# Editing an antibody Fv against an ABM domain-containing protein

The target is an ABM domain-containing protein from Lactobacillales: MIIINVLLKVKEEKREEFLVFVEDLVNKSRQDEGALFYDCLESLDTRNQFMIIENWRDQAAIDKHNATDHLKKFLAEIDPYLSADKELKKVEYQG

The starting Fv, with VH and VL each numbered sequentially: VH: QVQLKQSDAELVKPGASVKISCKASGYTFTNYLIHWVKQKPEQGLDWIGYIDPDDGTVKYNEKFKDKVTLTADKSSSTASMHLNSLTSEDSAVYFCKRKYYGGSYWGQGTTLTVSS VL: DILMTQSHKFMSTSVGDRVSITCKASQDIVYFLAWYQQKPGRSPKVLIYSGNIRYTGVPDRFTGSGSGTDFTLTISNVQSEDLTDYFCQQDLKRQKTFGVGTKLELK

Co-folded model of the target and the binder:
């Protein structure tokens, strides 16, 4: 199992557009082959700080996900929403 | 069809200023950052900066912050780069670009020649 | 800044050979690496994005591999039209950085 966490800091004035934008990504990504978990959560203490939490069966599932139109759209269009660069961590988990 | 059409080549004298334009078509101009890149002959690519056409927010590579000013005009879907105080070191091809699904669209390049 | 290093500015090869061009990032960029081909007088064209995914229409002889900090573009069965320049670019941060490029030449 592979875990990916994506930290997103979103501009206040773009929050409402971002929520619609990211909901589309989450809904489609949950249906991708090998997606064991996919959700976008907001920090309790820090408004407009979001984490996308992704659990993938294996690297092949991630490669297929990376080729989907919904992820390609997300990566092409996300930058104007952000107040800081995205941060991403990938960890192989053998539990 | 997405296109980034850049202004024509420029031949200018040292000390002058120049404005290079990048007209976007075939997409929603305000949805993507416009990046600018410098390429000197036989050399690699230098990232200059980006502009967010929606709100005018800019980020400059520190190397270029005193040389370059980036602007965007929503009504004409045009991003522009102003270079000041030109020297021979500014002679290069300049590209605008934006991200696309799985890659980027690049302008055709604008050759700037600063003649002594 | 994330420094992108291509250790060879020039590489010699022959038509039909297999060649590998390397790119190293100064920080972990996970899979956020693109490979570009650039012919003289032309704009760069994307070959590989997200480390290993071929852009639409790119021939199967171009293969991207690696993750984290170490990435490789492999060209199998080199064709004469492949004898040109190749750049890597990190795509993790909005501030873009590029490798200096590798020029592939006829041996």
């Amino acid at each position: 199992m592979i875990i990916i966490n994506v930290l997103l800091k979103v501009k206040e004035e773009k929050r409402e557009e971002f929520l619609v934008f990211v909901e589309d990504l989450v809904n489609k990504s949950r249906q991708d082959e090998g997606a064991l978990f996919y959700d976008c959560l907001e920090s309790l203490d820090t408004r407009n700080q979001f984490m996308i939490i992704e659990n993938w069966r294996d690297q092949a599932a991630i490669d297929k996900h990376n080729a989907t139109d919904h992820l390609k759209k997300f990566l092409a269009e996300i930058d104007p929403y952000l107040s800081a660069d995205k941060e991403l961590k990938k960890v192989e988990y053998q539990g | 069809q997405v296109q980034l059409k850049q202004s024509d080549a420029e031949l200018v004298k040292p000390g002058a200023s120049v404005k290079i334009s990048c007209k976007a078509s075939g997409y929603t101009f305000t949805n993507y950052l416009i990046h600018w890149v410098k390429q000197k002959p036989e050399q690699g690519l230098d990232w200059i900066g980006y502009i967010d056409p929606d709100d005018g927010t800019v980020k400059y590579n520190e190397k270029f912050k005193d040389k370059v000013t980036l602007t965007a005009d929503k009504s004409s879907s045009t991003a522009s780069m102003h270079l000041n105080s030109l020297t021979s070191e500014d002679s290069a091809v300049y590209f605008c670009k934006r991200k696309y699904y799985g890659g980027s669209y690049w302008g055709q390049g604008t050759t700037l020649t600063v003649s002594s | 800044d994330i420094l992108m290093t291509q250790s060879h500015k020039f590489m010699s090869t022959s038509v039909g050979d297999r060649v590998s061009i390397t790119c190293k990032a100064s920080q972990d960029i996970v899979y956020f690496l693109a490979w570009y081909q650039q012919k003289p007088g032309r704009s760069p064209k994307v070959l590989i994005y997200s480390g290993n995914i071929r852009y639409t229409g790119v021939p199967d002889r171009f293969t991207g591999s690696g993750s984290g900090t170490d990435f490789t573009l492999t060209i199998s069965n080199v064709q004469s039209e492949d004898l040109t320049d190749y750049f890597c670019q990190q795509d993790l941060k909005r501030q873009k950085t590029f490798g200096v490029g590798t020029k592939l030449e006829l041996k």

All structures and binding outcomes here are model predictions, and none has been measured.

## VH D52W

VH D52W is expected to reduce affinity sharply. The aspartate forms salt bridges with target K11 and K14, and with tryptophan the complex cannot be modelled reliably. A bulky, neutral ring probably suits these lysines poorly, so the starting design remains the running best.

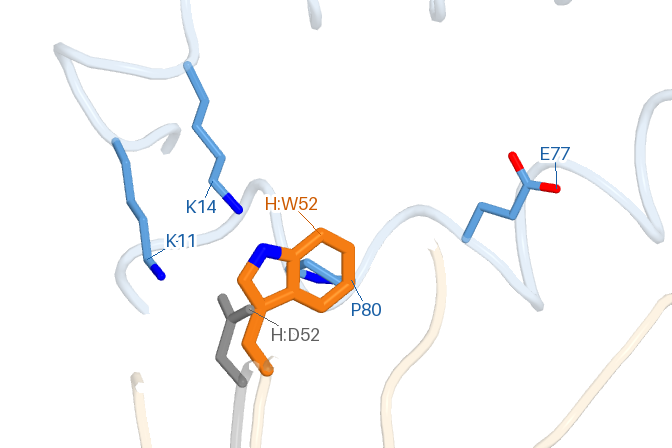
VH D52W laid onto the earlier pose near target K11 and K14, with the old side chain gray, the new one orange and target residues blue. Throughout, dashed lines are the polar contacts of just the one model drawn; the text follows the consensus of the predictions, so the two can differ.

## VH D52N, D55P and VL N52R, L92A

Combining VH D52N and D55P with VL N52R and L92A gives a large predicted loss. No dependable pose emerges. The VH edits remove carboxylates that pair with target K11 and K14, a plausible cause. However, the VL edits also alter a residue grazing target D63 and another whose backbone bonds to K86.

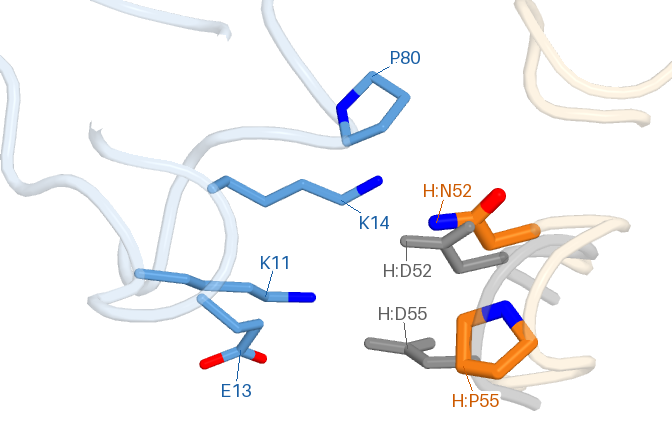
VH D52N and D55P with target K11, E13 and K14.

## VL L92K

A large predicted loss follows VL L92K, leaving the binding mode uncertain. The leucine hydrogen-bonds to target K86 through its backbone, which lysine could also do. The trouble may instead be a positive charge placed near K86.

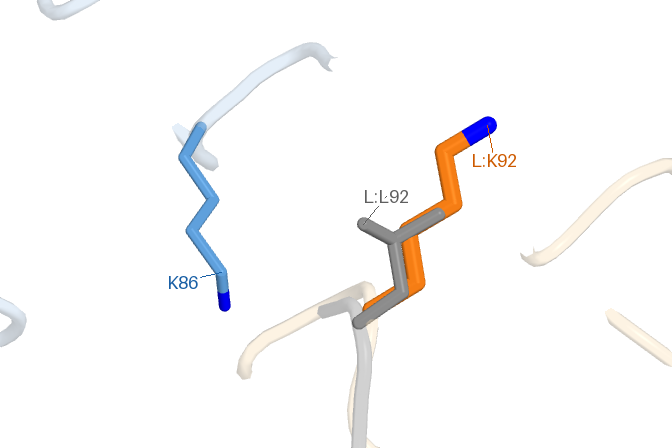
VL L92K beside target K86.

## VH D55E, K99Y and VL V30L, F32W

Together, VH D55E and K99Y with VL V30L and F32W are expected to reduce affinity greatly. The model finds no convincing arrangement. Tyrosine cannot reproduce the salt bridge from VH K99 to target D79, and the larger VL side chains may crowd target L88, but the effects cannot be separated.

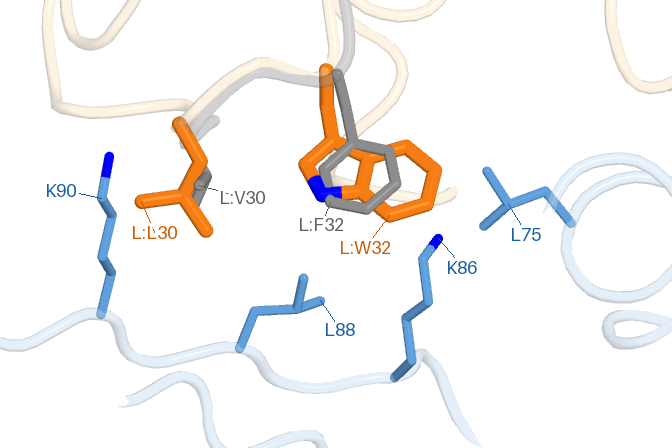
VL F32W and V30L with target L75, K86, L88 and K90.

## VL Y31F, F32E

The pair VL Y31F and F32E is expected to enhance affinity. Position 31 gives up its hydrogen bond to target N66 and settles against I4, L88 and K90. Position 32 trades aromatic contact with target L75 and K86 for a salt bridge to K86, while still touching L88. VL Y49 and S50 now engage target N66, and the VL D91 backbone bonds to K86.

The pair appears to divide the work, with a ring for the hydrophobic patch and an acid for the lysine. Both edits enter the running best.

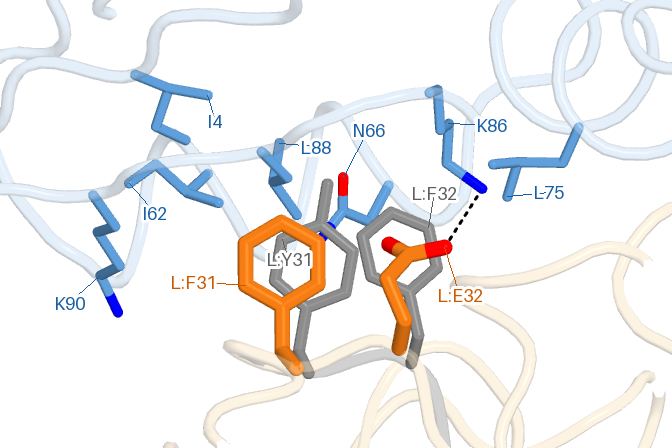
VL Y31F and F32E with target I4, N66, L75, K86, L88 and K90.

## VH Y101A and VL V30P, Y49A, D91Y

VH Y101A with VL V30P, Y49A and D91Y brings a large predicted loss. The variant has no trustworthy pose. The alanines remove rings lying against the target helix around K72, while the other edits alter residues touching target K86, L88 and K90. Any of these could contribute.

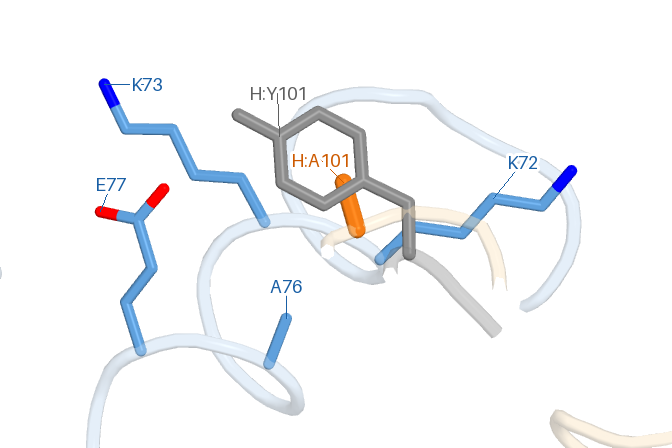
VH Y101A with target K72, K73, A76 and E77.

## VH N31K

VH N31K yields a predicted gain. Asparagine only brushes target E77 and P80, whereas the longer, positively charged lysine forms a salt bridge with E77. That added pairing likely explains the result, and the edit joins the running best.

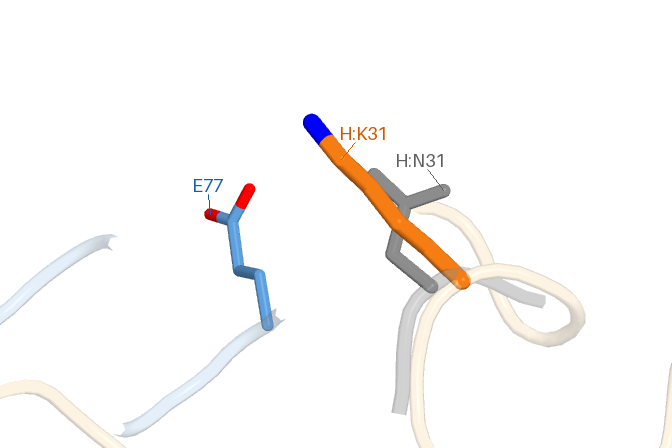
VH N31K beside target E77.

## VH D54P, Y101N and VL F31A, I53K

Affinity is expected to fall steeply with VH D54P and Y101N plus VL F31A and I53K. Where this variant would sit is unclear. It removes an acid paired with target K14 and replaces side chains covering target K72 to A76, I4 and L88, and D63 to A67, so no single edit can be blamed.

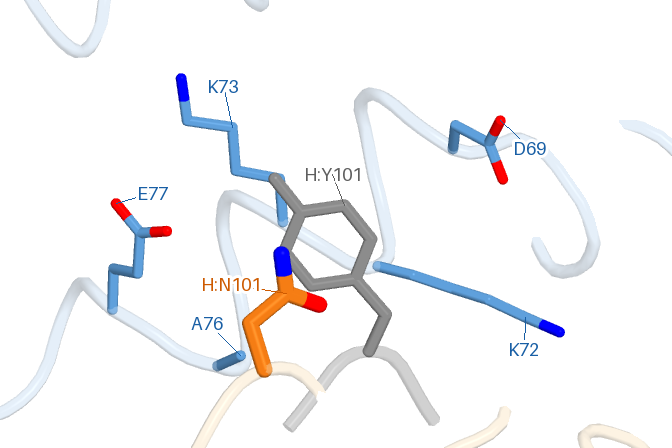
VH Y101N with target K72, K73, A76 and E77.

## VL V30I

VL V30I is expected to reduce affinity. Isoleucine touches target L88 and K90 just as valine does, but neighbouring VL F31 loses contact with L88. The extra carbon may nudge that ring aside without reaching any new partner.

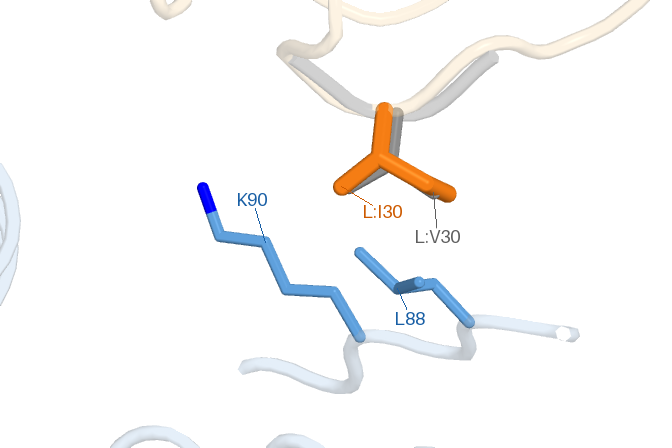
VL V30I with target L88 and K90.

## VL E32H

For VL E32H, the result is a predicted loss. Histidine still meets target L88 but lacks the salt bridge to K86. VL Y49 switches its hydrogen bond from target N66 to K72, and the contacts from VL S50 to N66 and VL D91 to K86 disappear. Because this edit stands alone, it supports a role for the negative charge at VL 32.

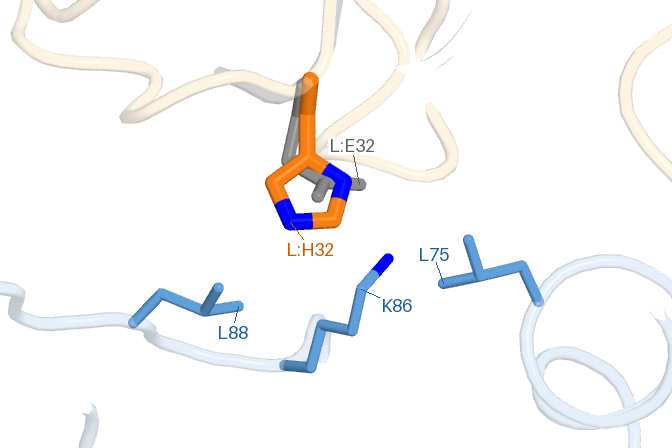
VL E32H with target L75, K86 and L88.

## VH Y100E, Y101P and VL V30F, L92Y

VH Y100E and Y101P, joined by VL V30F and L92Y, are expected to enhance affinity. VL F30 spans target L88, K89 and K90. VL Y92 keeps the backbone bond to target K86, rests against L88 and hydrogen-bonds to its backbone. VL F31 moves from target I4 and L88 to L75, and VL E32 also leaves L88.

VH P101 retains contact with target K72 and A76 but not K73, and VH 100 only skims A76 before and after. Better coverage of the target strand is a plausible explanation, though no edit is isolated. All four pass into the running best.

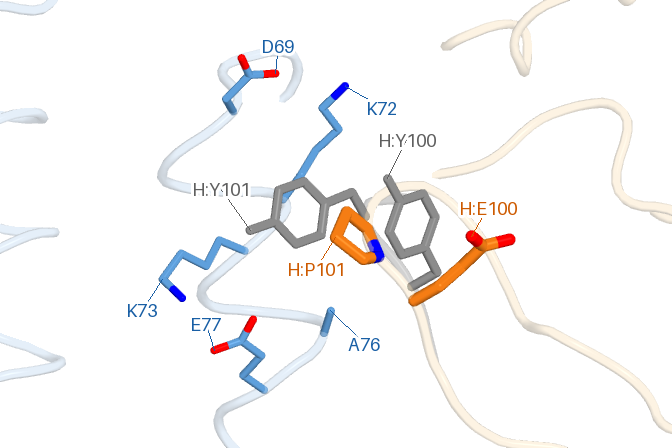
VH Y101P and Y100E with target K72, K73, A76 and E77.

## VH K31H, D55K, E100I and VL K93H

A predicted loss accompanies VH K31H, D55K and E100I with VL K93H. Salt bridges vanish between VH 31 and target E77, VH 55 and K11, and VH D52 and K14. The other edited positions keep similar contacts. The lost pairings probably outweigh any relief of repulsion near target K73 and E13.

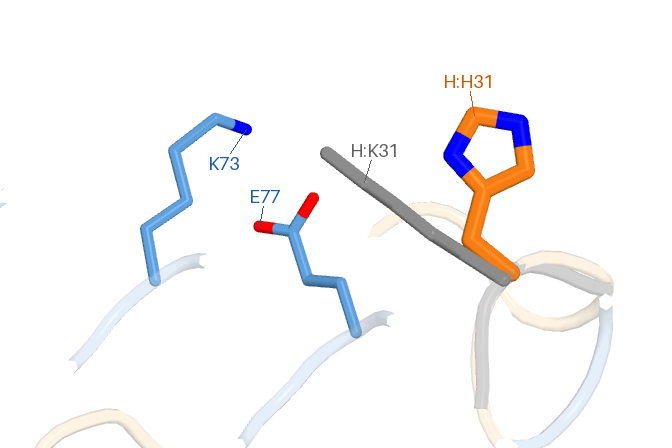
VH K31H with target K73 and E77.

## VL F30R

VL F30R is expected to reduce affinity substantially. Arginine keeps contact with target L88 but leaves K89 and K90 for I4. A positive side chain probably fits poorly between hydrophobic residues and a lysine-rich strand.

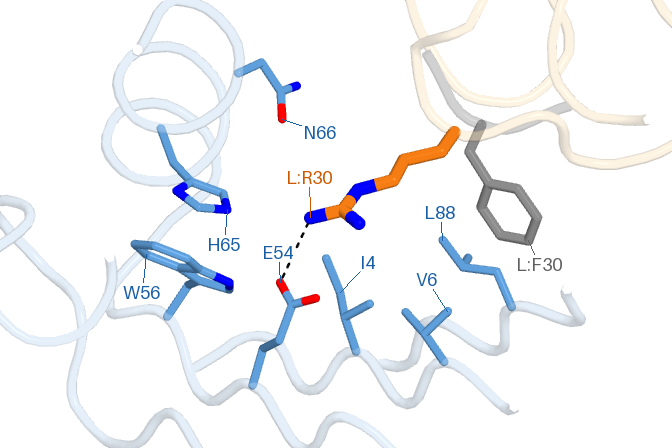
VL F30R with target I4, V6 and L88.

## VH L33K and VL F30D, F31Y, E32K

The set of VH L33K and VL F30D, F31Y and E32K produces a large predicted loss. No credible complex is modelled. VL E32K turns the partner of target K86 into a like charge, an obvious suspect. Yet the variant also adds charge or polarity to hydrophobic side chains touching target P80, L88 and L75.

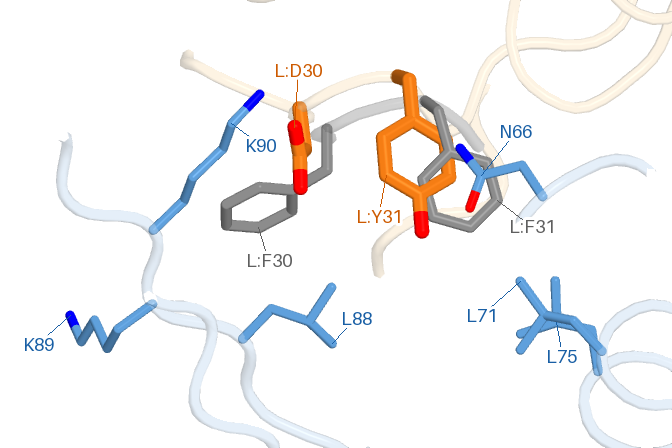
VL F31Y and F30D laid onto the earlier pose near target N66, L75, L88, K89 and K90.

## VH L33D and VL R94S

With VH L33D and VL R94S, the predicted loss is large. The new aspartate still touches target P80 but sits close to the like-charged D79. Serine hydrogen-bonds to target D85, yet loses arginine's salt bridge there and its bonds to the D79 and L82 backbone. A new bond from VL K93 to the target K86 backbone apparently cannot compensate. Both edits make the binder more negative beside an acidic patch.

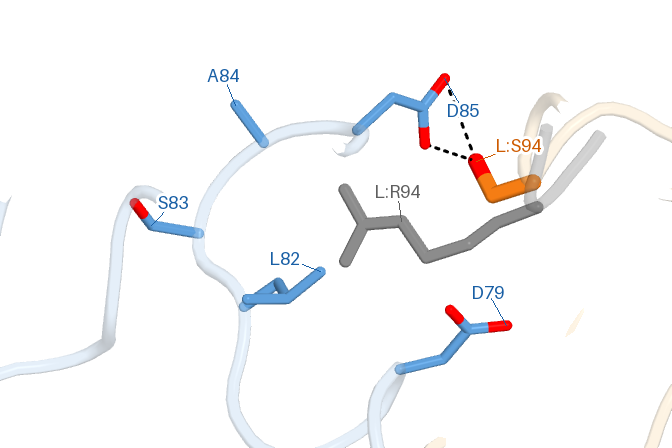
VL R94S with target D79, L82, A84 and D85.

## VH L33A, D55P

VH L33A and D55P together are expected to reduce affinity. Alanine hardly reaches target P80 and leaves D79, while proline gives up the salt bridge to K11. Pairings of VH K31, D54 and K99 with target E77, K14 and D79, respectively, also break. VL K96 picks up target D79 and VH P101 reaches K73, but the rearrangement seems to cost more than it returns.

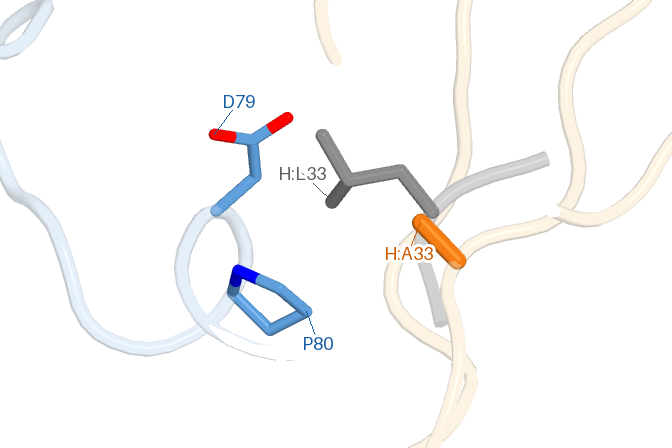
VH L33A with target D79 and P80.

## VH Y32I

VH Y32I leaves predicted affinity essentially unchanged. Tyrosine lies against target A76 and E77 and hydrogen-bonds to E77, while isoleucine only grazes A76 and P80. The lost contacts do not explain the neutral result and may simply contribute little. The running best keeps tyrosine.

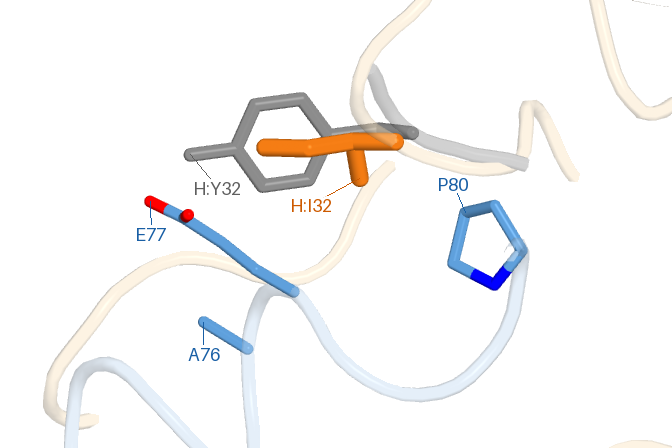
VH Y32I with target A76, E77 and P80.

## VL Y92W

VL Y92W causes a large predicted loss. Tryptophan keeps the backbone bond to target K86 and touches K86, E87 and L88, but loses the hydrogen bond to the L88 backbone. VL F30 leaves target K89 and K90, and VH K31 loses its salt bridge to E77, although VH T57 gains a bond to K11. The broader ring may shift the whole Fv, and the edit is not kept.

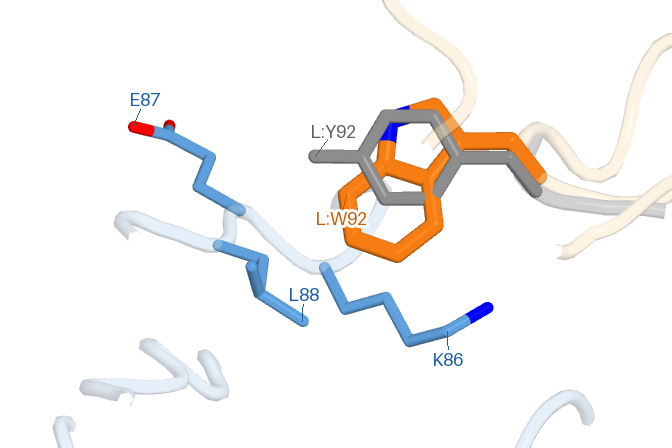
VL Y92W with target K86, E87 and L88.

## The overall best design

The best design carries VH N31K, Y100E and Y101P with VL V30F, Y31F, F32E and L92Y. Its interface is modelled with confidence, and it shows a large predicted gain over the start.

Its sequence: VH: QVQLKQSDAELVKPGASVKISCKASGYTFTKYLIHWVKQKPEQGLDWIGYIDPDDGTVKYNEKFKDKVTLTADKSSSTASMHLNSLTSEDSAVYFCKRKEPGGSYWGQGTTLTVSS VL: DILMTQSHKFMSTSVGDRVSITCKASQDIFFELAWYQQKPGRSPKVLIYSGNIRYTGVPDRFTGSGSGTDFTLTISNVQSEDLTDYFCQQDYKRQKTFGVGTKLELK

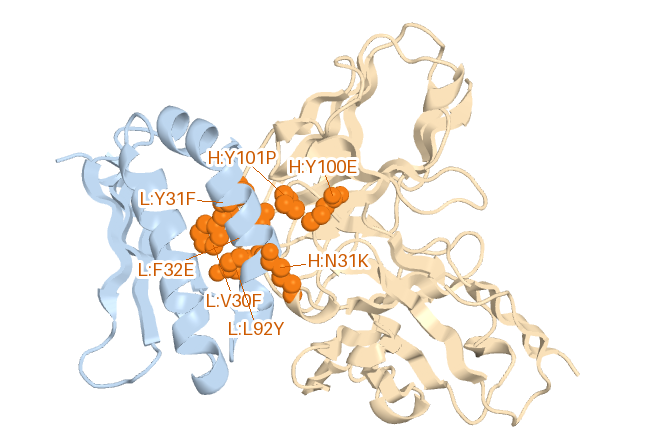
The whole final complex, with the target pale blue, the binder pale orange and side chains that differ from the start as orange spheres.

## What the target wants from a binder

The predictions favor matching charge patch by patch. Acids at VH 52, 54 and 55 face target K11 and K14, and glutamate at VL 32 pairs with K86. Lysines at VH 31 and 99 and arginine at VL 94 meet target E77, D79 and D85. Single edits support the charges at VH 31, VH 52 and VL 32, while the others rest on contacts and combined edits.

Among these charges, the models favor well-fitted hydrophobic and aromatic side chains: phenylalanine at VL 30 along target L88 to K90, phenylalanine at VL 31 by L75, tyrosine at VL 92 against L88, and leucine at VH 33 by P80. VH 32 tolerates isoleucine, and VH 101 can be proline, at least with its accompanying edits.

The predictions disfavor positive charge at VL 30 or 92 and removal of the acids facing the target's lysines. Added bulk needs the right shape, since isoleucine in place of valine at VL 30 and tryptophan in place of tyrosine at VL 92 are both expected to reduce affinity.